# Editing a minibinder against Trypanosoma acylphosphatase

The target was acylphosphatase from Trypanosoma.

Target sequence: MPQTVDQVASSAQNNEGMIVRCHVFVRGRVQGVFFRKHTQKAAEEFGVRGWVRNLPDGRVELMAEGPKQQVANLVKWCNEGSPKSRVEGVDSTTEAEGIEYSFDTFEILR

Starting binder: DMTEEEKEEQRIEDLENLLLQLEHREREGRGMSRAARRALARRIRQQRREVAAARRRLARAKLLRRLFGGPQ

Here is the predicted structure of the unmutated complex.
Amino acid sequence: MPQTVDQVASSAQNNEGMIVRCHVFVRGRVQGVFFRKHTQKAAEEFGVRGWVRNLPDGRVELMAEGPKQQVANLVKWCNEGSPKSRVEGVDSTTEAEGIEYSFDTFEILR
Amino acid sequence: DMTEEEKEEQRIEDLENLLLQLEHREREGRGMSRAARRALARRIRQQRREVAAARRRLARAKLLRRLFGGPQ
Repeated sequence: MPQTVDQVASSAQNNEGMIVRCHVFVRGRVQGVFFRKHTQKAAEEFGVRGWVRNLPDGRVELMAEGPKQQVANLVKWCNEGSPKSRVEGVDSTTEAEGIEYSFDTFEILR
Repeated sequence: DMTEEEKEEQRIEDLENLLLQLEHREREGRGMSRAARRALARRIRQQRREVAAARRRLARAKLLRRLFGGPQ
């Protein structure tokens, strides 16, 4: 009956409700290779908010905020990076869980 | 192989990375003379203008493609 289908859909949505925020640093050949542009695209596809920027020391830094699994997906994506990049490592720290959103979009910072 | 938009995007990437290095030098410029600091500040303003101009060109190219490249 239609109620059973609705209950299953409802249960699946509840598993993705908790919002987390992670602070991430990406090491390697990650500047000058459109890493930030590709990060923004991936974040938008995962529904993750926050920002990404290049650091003067050659790293890329990002803040990722969204459902726990989707933030994990974005961090996993950072290990692969943009097509021309060579990622040597990704360092992430979960700053908060069970929060309200602080960001409206995912932006490239200058 | 690169489109005109992709070429302009690469140019912007390069200009922004140079801007990042110039701004970092300004922040870490201990021991720099007043004349050198003023010259660096002028260079940074010039670089910011170049980035802004490149971004306007990209935005214009994207708008023209949308208007003349066909409907969605």

Nothing was measured at the bench: all structures and all effects on binding were computed predictions.

## The surface of helix 1

The first variant made the edit L20F in the binder's first helix. The starting design, which served as the baseline, had no reliable placement on the target, so L20 had no assignable partners. The variant underperformed in silico. It could not be placed reliably either, leaving no contacts to explain why the aromatic ring fared worse.

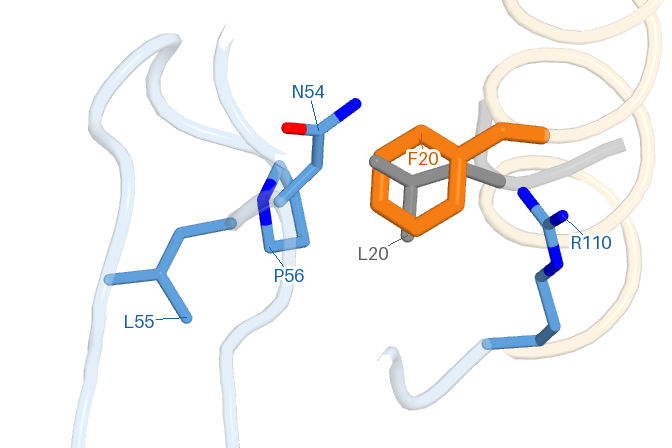
L20F near target N54, L55, P56 and R110, with the old side chain in gray, the new one in orange and target residues in blue. Here and below, any dashes link polar atoms that lie close in one sampled model; the description keeps to bonds found in a majority of the models.

E16V replaced a helix 1 glutamate, likewise without defined partners, with a branched hydrophobic residue. Predicted affinity was lower, and the pose remained uncertain. Valine is a poorer helix former than glutamate, which may have contributed.

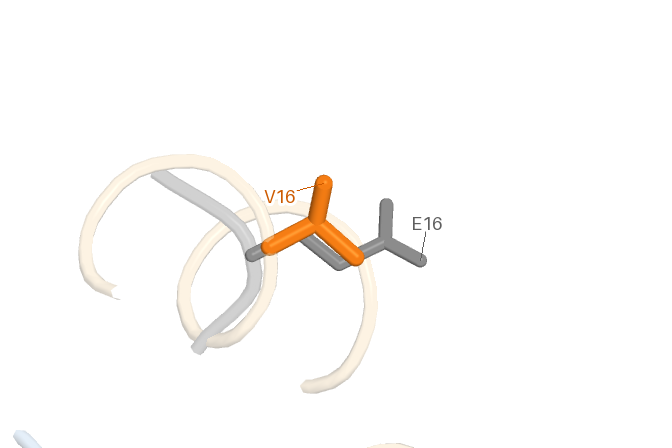
E16V, with the old binder laid onto the new pose and no target residue near enough to draw.

E13N and E16A in helix 1 came together with R55L in helix 2, removing charges that had no established contacts. This variant underperformed the baseline. No dependable interface emerged, and the loss could not be assigned to any one edit.

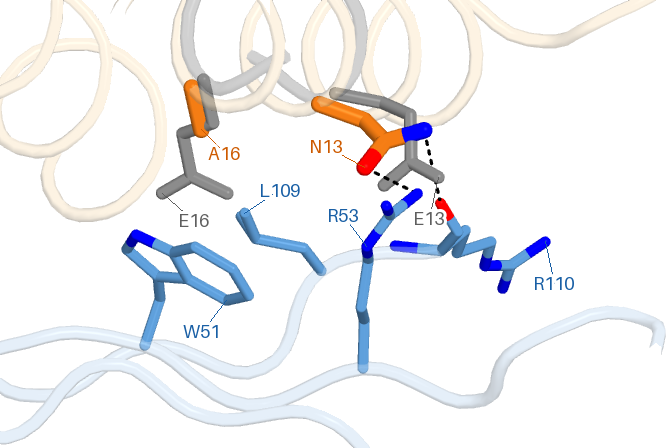
E13N and E16A, overlaid in the new pose, with target W51, R53, L109 and R110.

Q10W, E13W and N17V turned a polar stripe of helix 1, its partners unknown, into a bulky hydrophobic one. The result was lower predicted affinity. The added nonpolar surface did not settle the binder on any site.

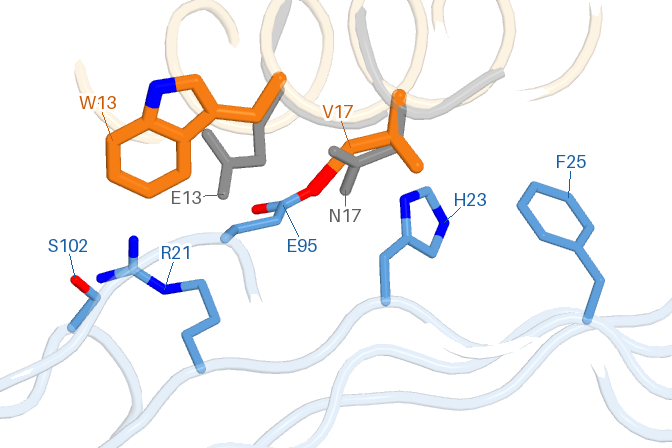
E13W and N17V, overlaid in the new pose, with target R21, H23, F25, E95 and S102.

E9Q neutralized a glutamate early in helix 1, also without assigned contacts, while preserving its shape. In silico it underperformed, and with the docking still ambiguous there was no structural explanation.

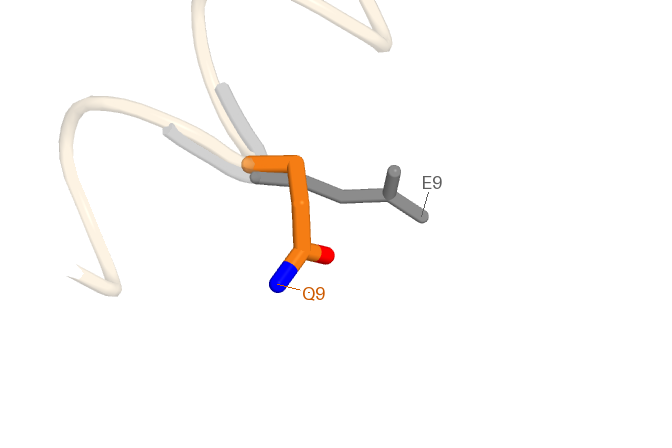
E9Q, overlaid in the new pose, with no target residue within drawing distance.

E6Q made the same exchange about a turn nearer the binder's N terminus, where no partner was defined either. Computed affinity was lower. The amide brought no clearer picture of the complex.

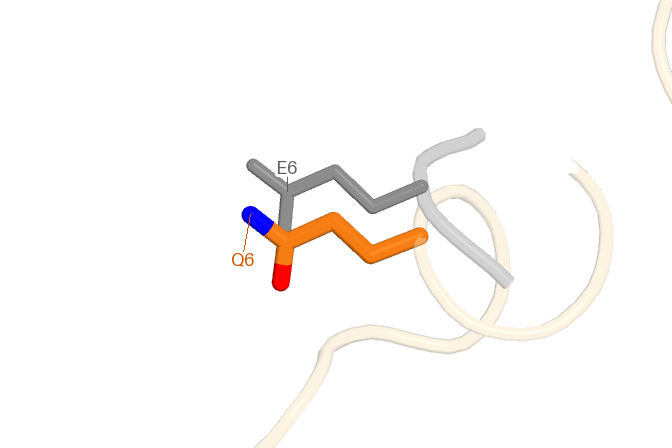
E6Q, with no target residue close enough to show.

E16W put a large indole in place of the binder's E16, whose contacts were still unresolved. The variant underperformed in silico. Its orientation on the target was too uncertain to separate the effect of added bulk from that of lost charge.

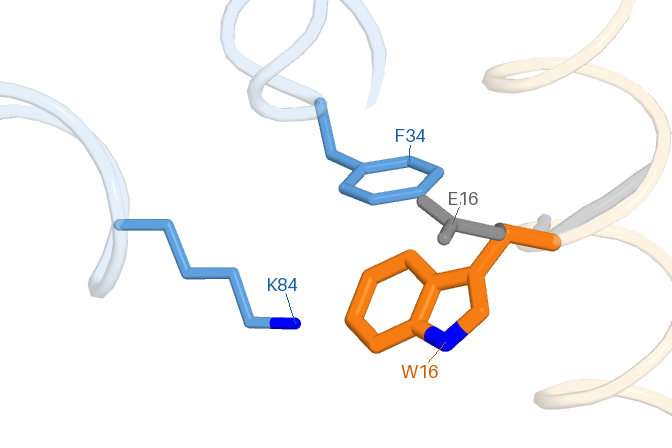
E16W, overlaid in the new pose, with target F34 and K84.

E13L exchanged another glutamate of unknown role for leucine. Predicted affinity came out lower, again without a trustworthy pose. Leucine suits helices well, so poor helix propensity seemed an unlikely cause.

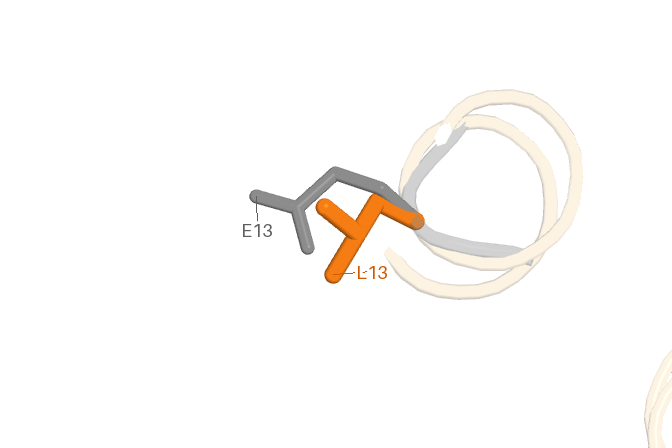
E13L, overlaid in the new pose, with no target residue near enough to draw.

The next variant combined E13I and E16D in helix 1 with R55W in helix 2, at positions still lacking defined partners. It underperformed in silico and offered no reliable contacts with which to disentangle the edits.

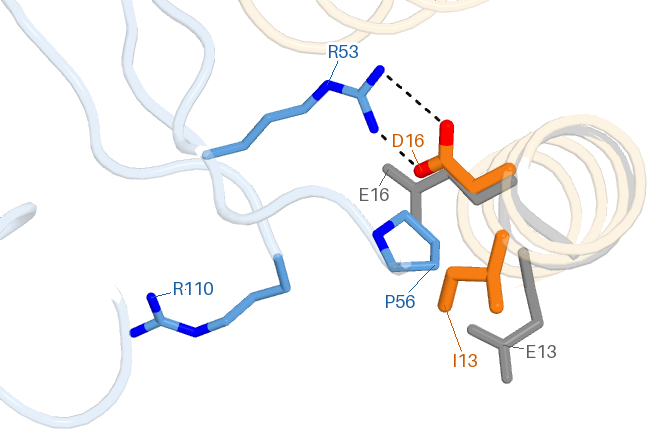
E13I and E16D, overlaid in the new pose, with target R53, P56 and R110.

E13W was then made alone, on the same unplaced starting design. Modelled affinity was lower, and the binding site remained undetermined. Tryptophan here was thus unfavorable even without its earlier companion edits.

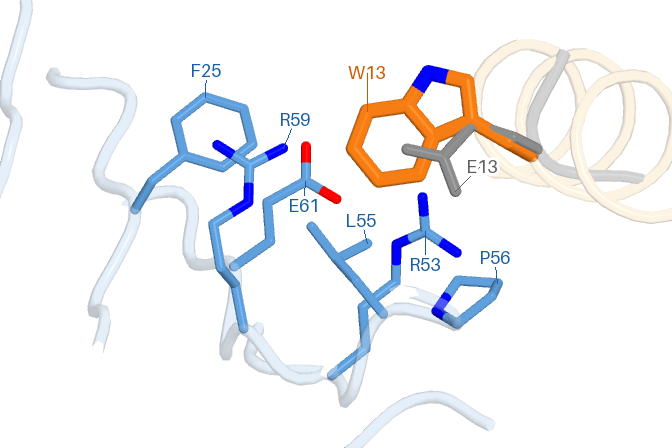
E13W, overlaid in the new pose, with target F25, R53, L55, P56, R59 and E61.

N17I replaced an asparagine in the middle of helix 1, with no known partner, by isoleucine. This variant outperformed the starting design in silico and became the baseline. The binder now adopted a well-defined pose, with its I17 resting against target Q31. Isoleucine probably covered the aliphatic part of that glutamine, and it also favors a helix more than asparagine does. The similar N17V had come with two tryptophans, which could have masked any benefit.

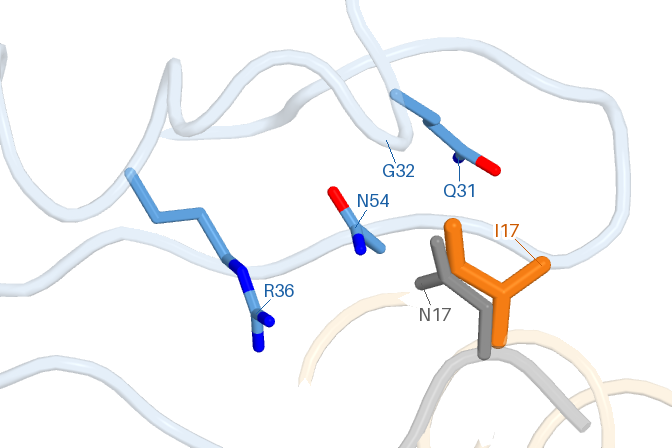
N17I with target Q31, G32, R36 and N54.

## Helix 1 against the target's loops and arginines

E16D shortened a binder glutamate that, in the new baseline, formed salt bridges with target R36 and R110 and lay against R110. Predicted affinity was higher, and the edit was carried forward. D16 kept the salt bridges, though not the packing at this stage. Elsewhere, binder E13 gained a hydrogen bond to the backbone of target V33, and binder Q21 to the backbone of target P56. The shorter acid may have let the helix seat more snugly. Its earlier appearance had been in a different setting, alongside E13I and R55W and without I17.

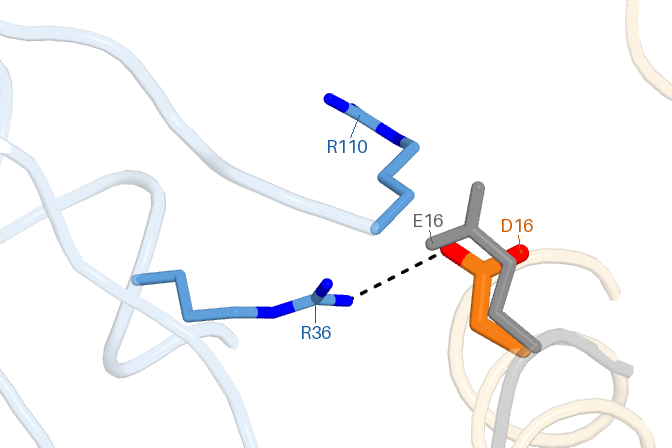
E16D with target R36 and R110.

I17N, L20I and R27V were made together along helix 1. In the baseline, I17 contacted target Q31, L20 nestled against target N54, L55 and P56, and R27 only grazed P56. Predicted affinity was far lower, and the defined pose was lost. Restoring the asparagine was a natural suspect, given the effect of N17I, but the β-branched residues at binder positions 20 and 27 could also have disturbed the packing or the helix.

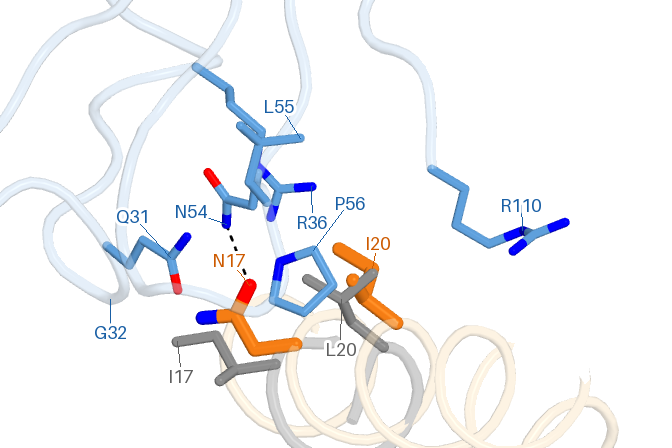
L20I and I17N with target Q31, G32, R36, N54, L55, P56 and R110.

E13Y replaced the binder glutamate that lay against target G32 and F34, hydrogen-bonded to the backbone of V33 and F34, and paired with R36. The variant underperformed by a wide margin in silico and could no longer be placed with confidence. A carboxylate can accept hydrogen bonds from a loop's backbone amides while balancing a nearby arginine. A bulky, neutral tyrosine presumably could not fill that role.

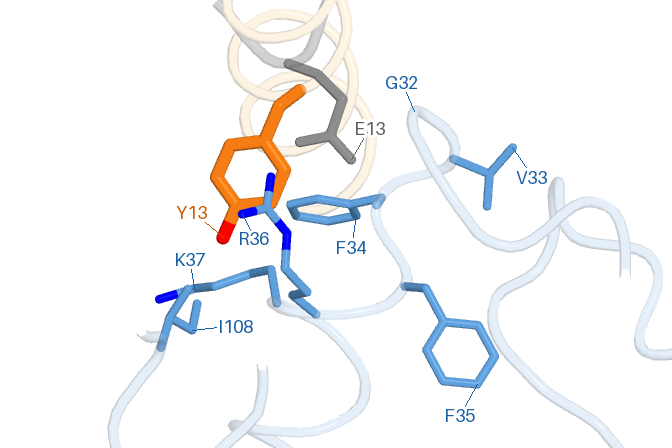
E13Y with target G32, V33, F34, F35, R36, K37 and I108.

## The binder's tail and helix 2

G70P stiffened the binder's C-terminal loop at a glycine that made no persistent contact with the target. Predicted affinity was essentially unchanged, and the baseline stayed as it was. The proline found no lasting partner either. A salt bridge appeared between binder E23 and target R110, but brought no evident net gain.

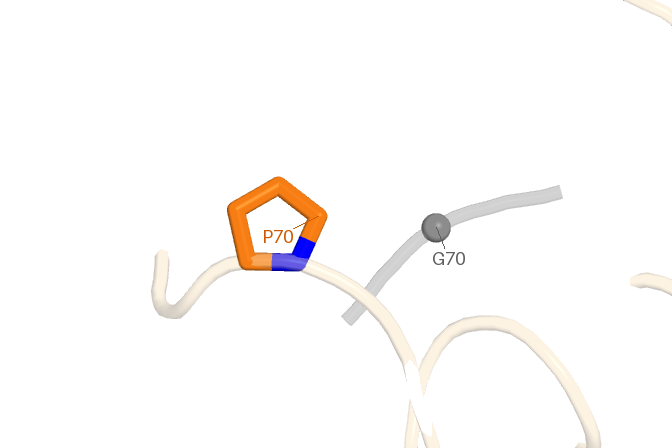
G70P, overlaid in the new pose, with no target residue close enough to show.

R55Q changed a helix 2 arginine that sat near target R110. The variant outperformed the baseline in silico and replaced it. Q55 did not engage the target consistently, so the gain most likely came from relieving repulsion between positive charges. R55L and R55W had removed that charge too, but in variants that also lost the binder's E13 and lacked I17.

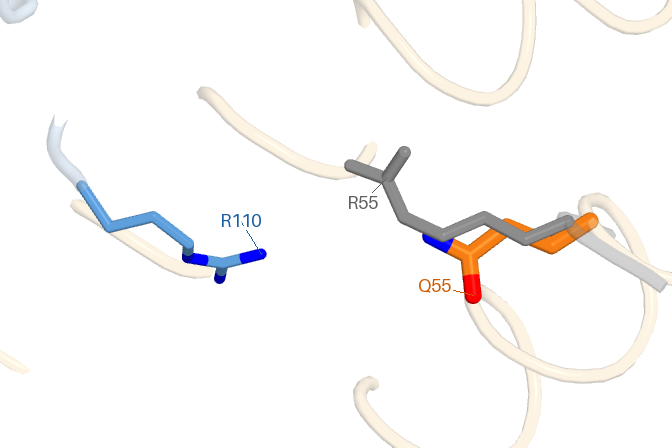
R55Q with target R110.

Q55E and K62R in helix 2 were combined with G70P in the tail, at positions where none of the old residues held on to the target. Computed affinity was higher, and all three edits were kept. Binder E55 formed a salt bridge with target R110, whereas R62 and P70 had no stable contacts. The new charge pair was the likeliest explanation, especially as G70P alone had been neutral, but no variant isolated Q55E or K62R.

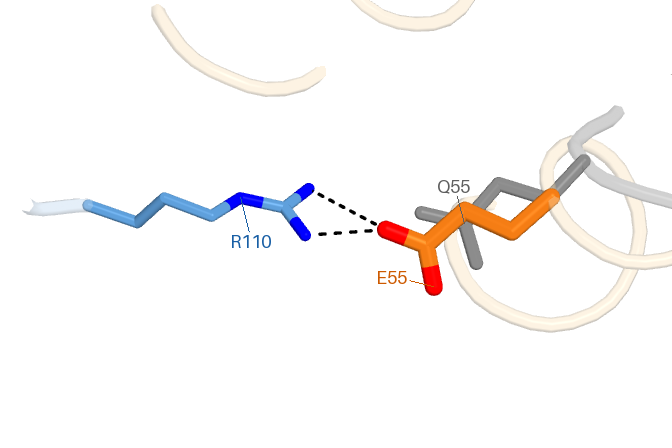
Q55E with target R110.

V51T introduced a hydroxyl at a helix 2 valine that just brushed target R110. The variant performed on a par with the baseline in silico and was not retained. T51 made the same glancing contact, suggesting that this peripheral position tolerated either of these similarly shaped side chains.

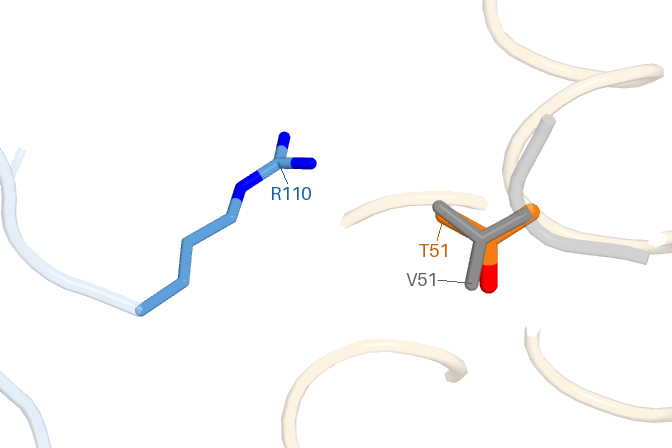
V51T with target R110.

## Along the contact face of helix 1

E9S, D16S and L20V put smaller side chains along helix 1. Binder E9 had leaned on target F34 and paired with K37. Binder D16 had bridged target R36 and R110, by now also packing against R110, and binder L20 had covered target N54, L55 and P56. Predicted affinity was much lower, and the binder no longer held a clear position. Lost salt bridges, reduced hydrophobic packing and a less stable helix were all plausible causes, and their shares could not be separated.

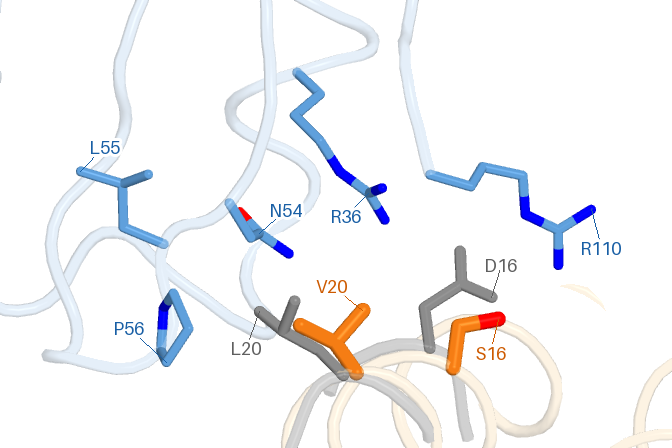
L20V and D16S, with the variant laid onto the earlier pose, beside target R36, N54, L55, P56 and R110.

## The assembled interface

The best design carried E16D, N17I, R55E, K62R and G70P relative to the start. It far outperformed the starting design in silico, and its interface was predicted with confidence.

Final binder: DMTEEEKEEQRIEDLDILLLQLEHREREGRGMSRAARRALARRIRQQRREVAAAERRLARARLLRRLFGPPQ

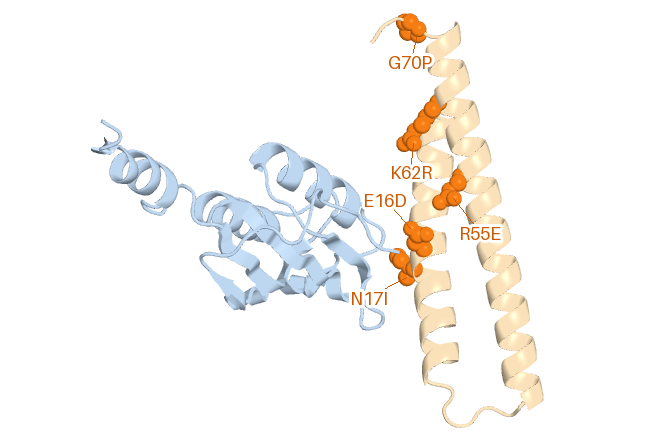
The whole final complex, with the target in pale blue, the binder in pale orange and side chains that differ from the start as orange spheres.

The predictions favored a helix that presented acids to the target's basic residues and exposed loop backbone. At binder position 13 they favored glutamate, which hydrogen-bonded to the backbone of target G32, V33 and F34 and paired with R36. At position 16, aspartate was preferred to glutamate for meeting target R36 and R110. Binder E9 and E55 extended this charge complementarity to target K37 and R110, respectively.

Beside the acids, the favored design used aliphatic side chains: isoleucine at binder position 17 against target Q31, and leucine at position 20 over target N54, L55 and P56. Polar residues completed the edges, although their individual contributions in this pose went untested. Binder Q10 hydrogen-bonded to the backbone of target G32 and lay against F34, while binder Q21 and H24 rested on target P56, with Q21 also bonding to its backbone.

The predictions argued against placing a positive charge near target R110, replacing the binder's E13 with a hydrophobic or aromatic residue, and trimming its positions 9, 16 and 20 together. They favored keeping the acidic face intact, with a compact hydrophobic patch next to it.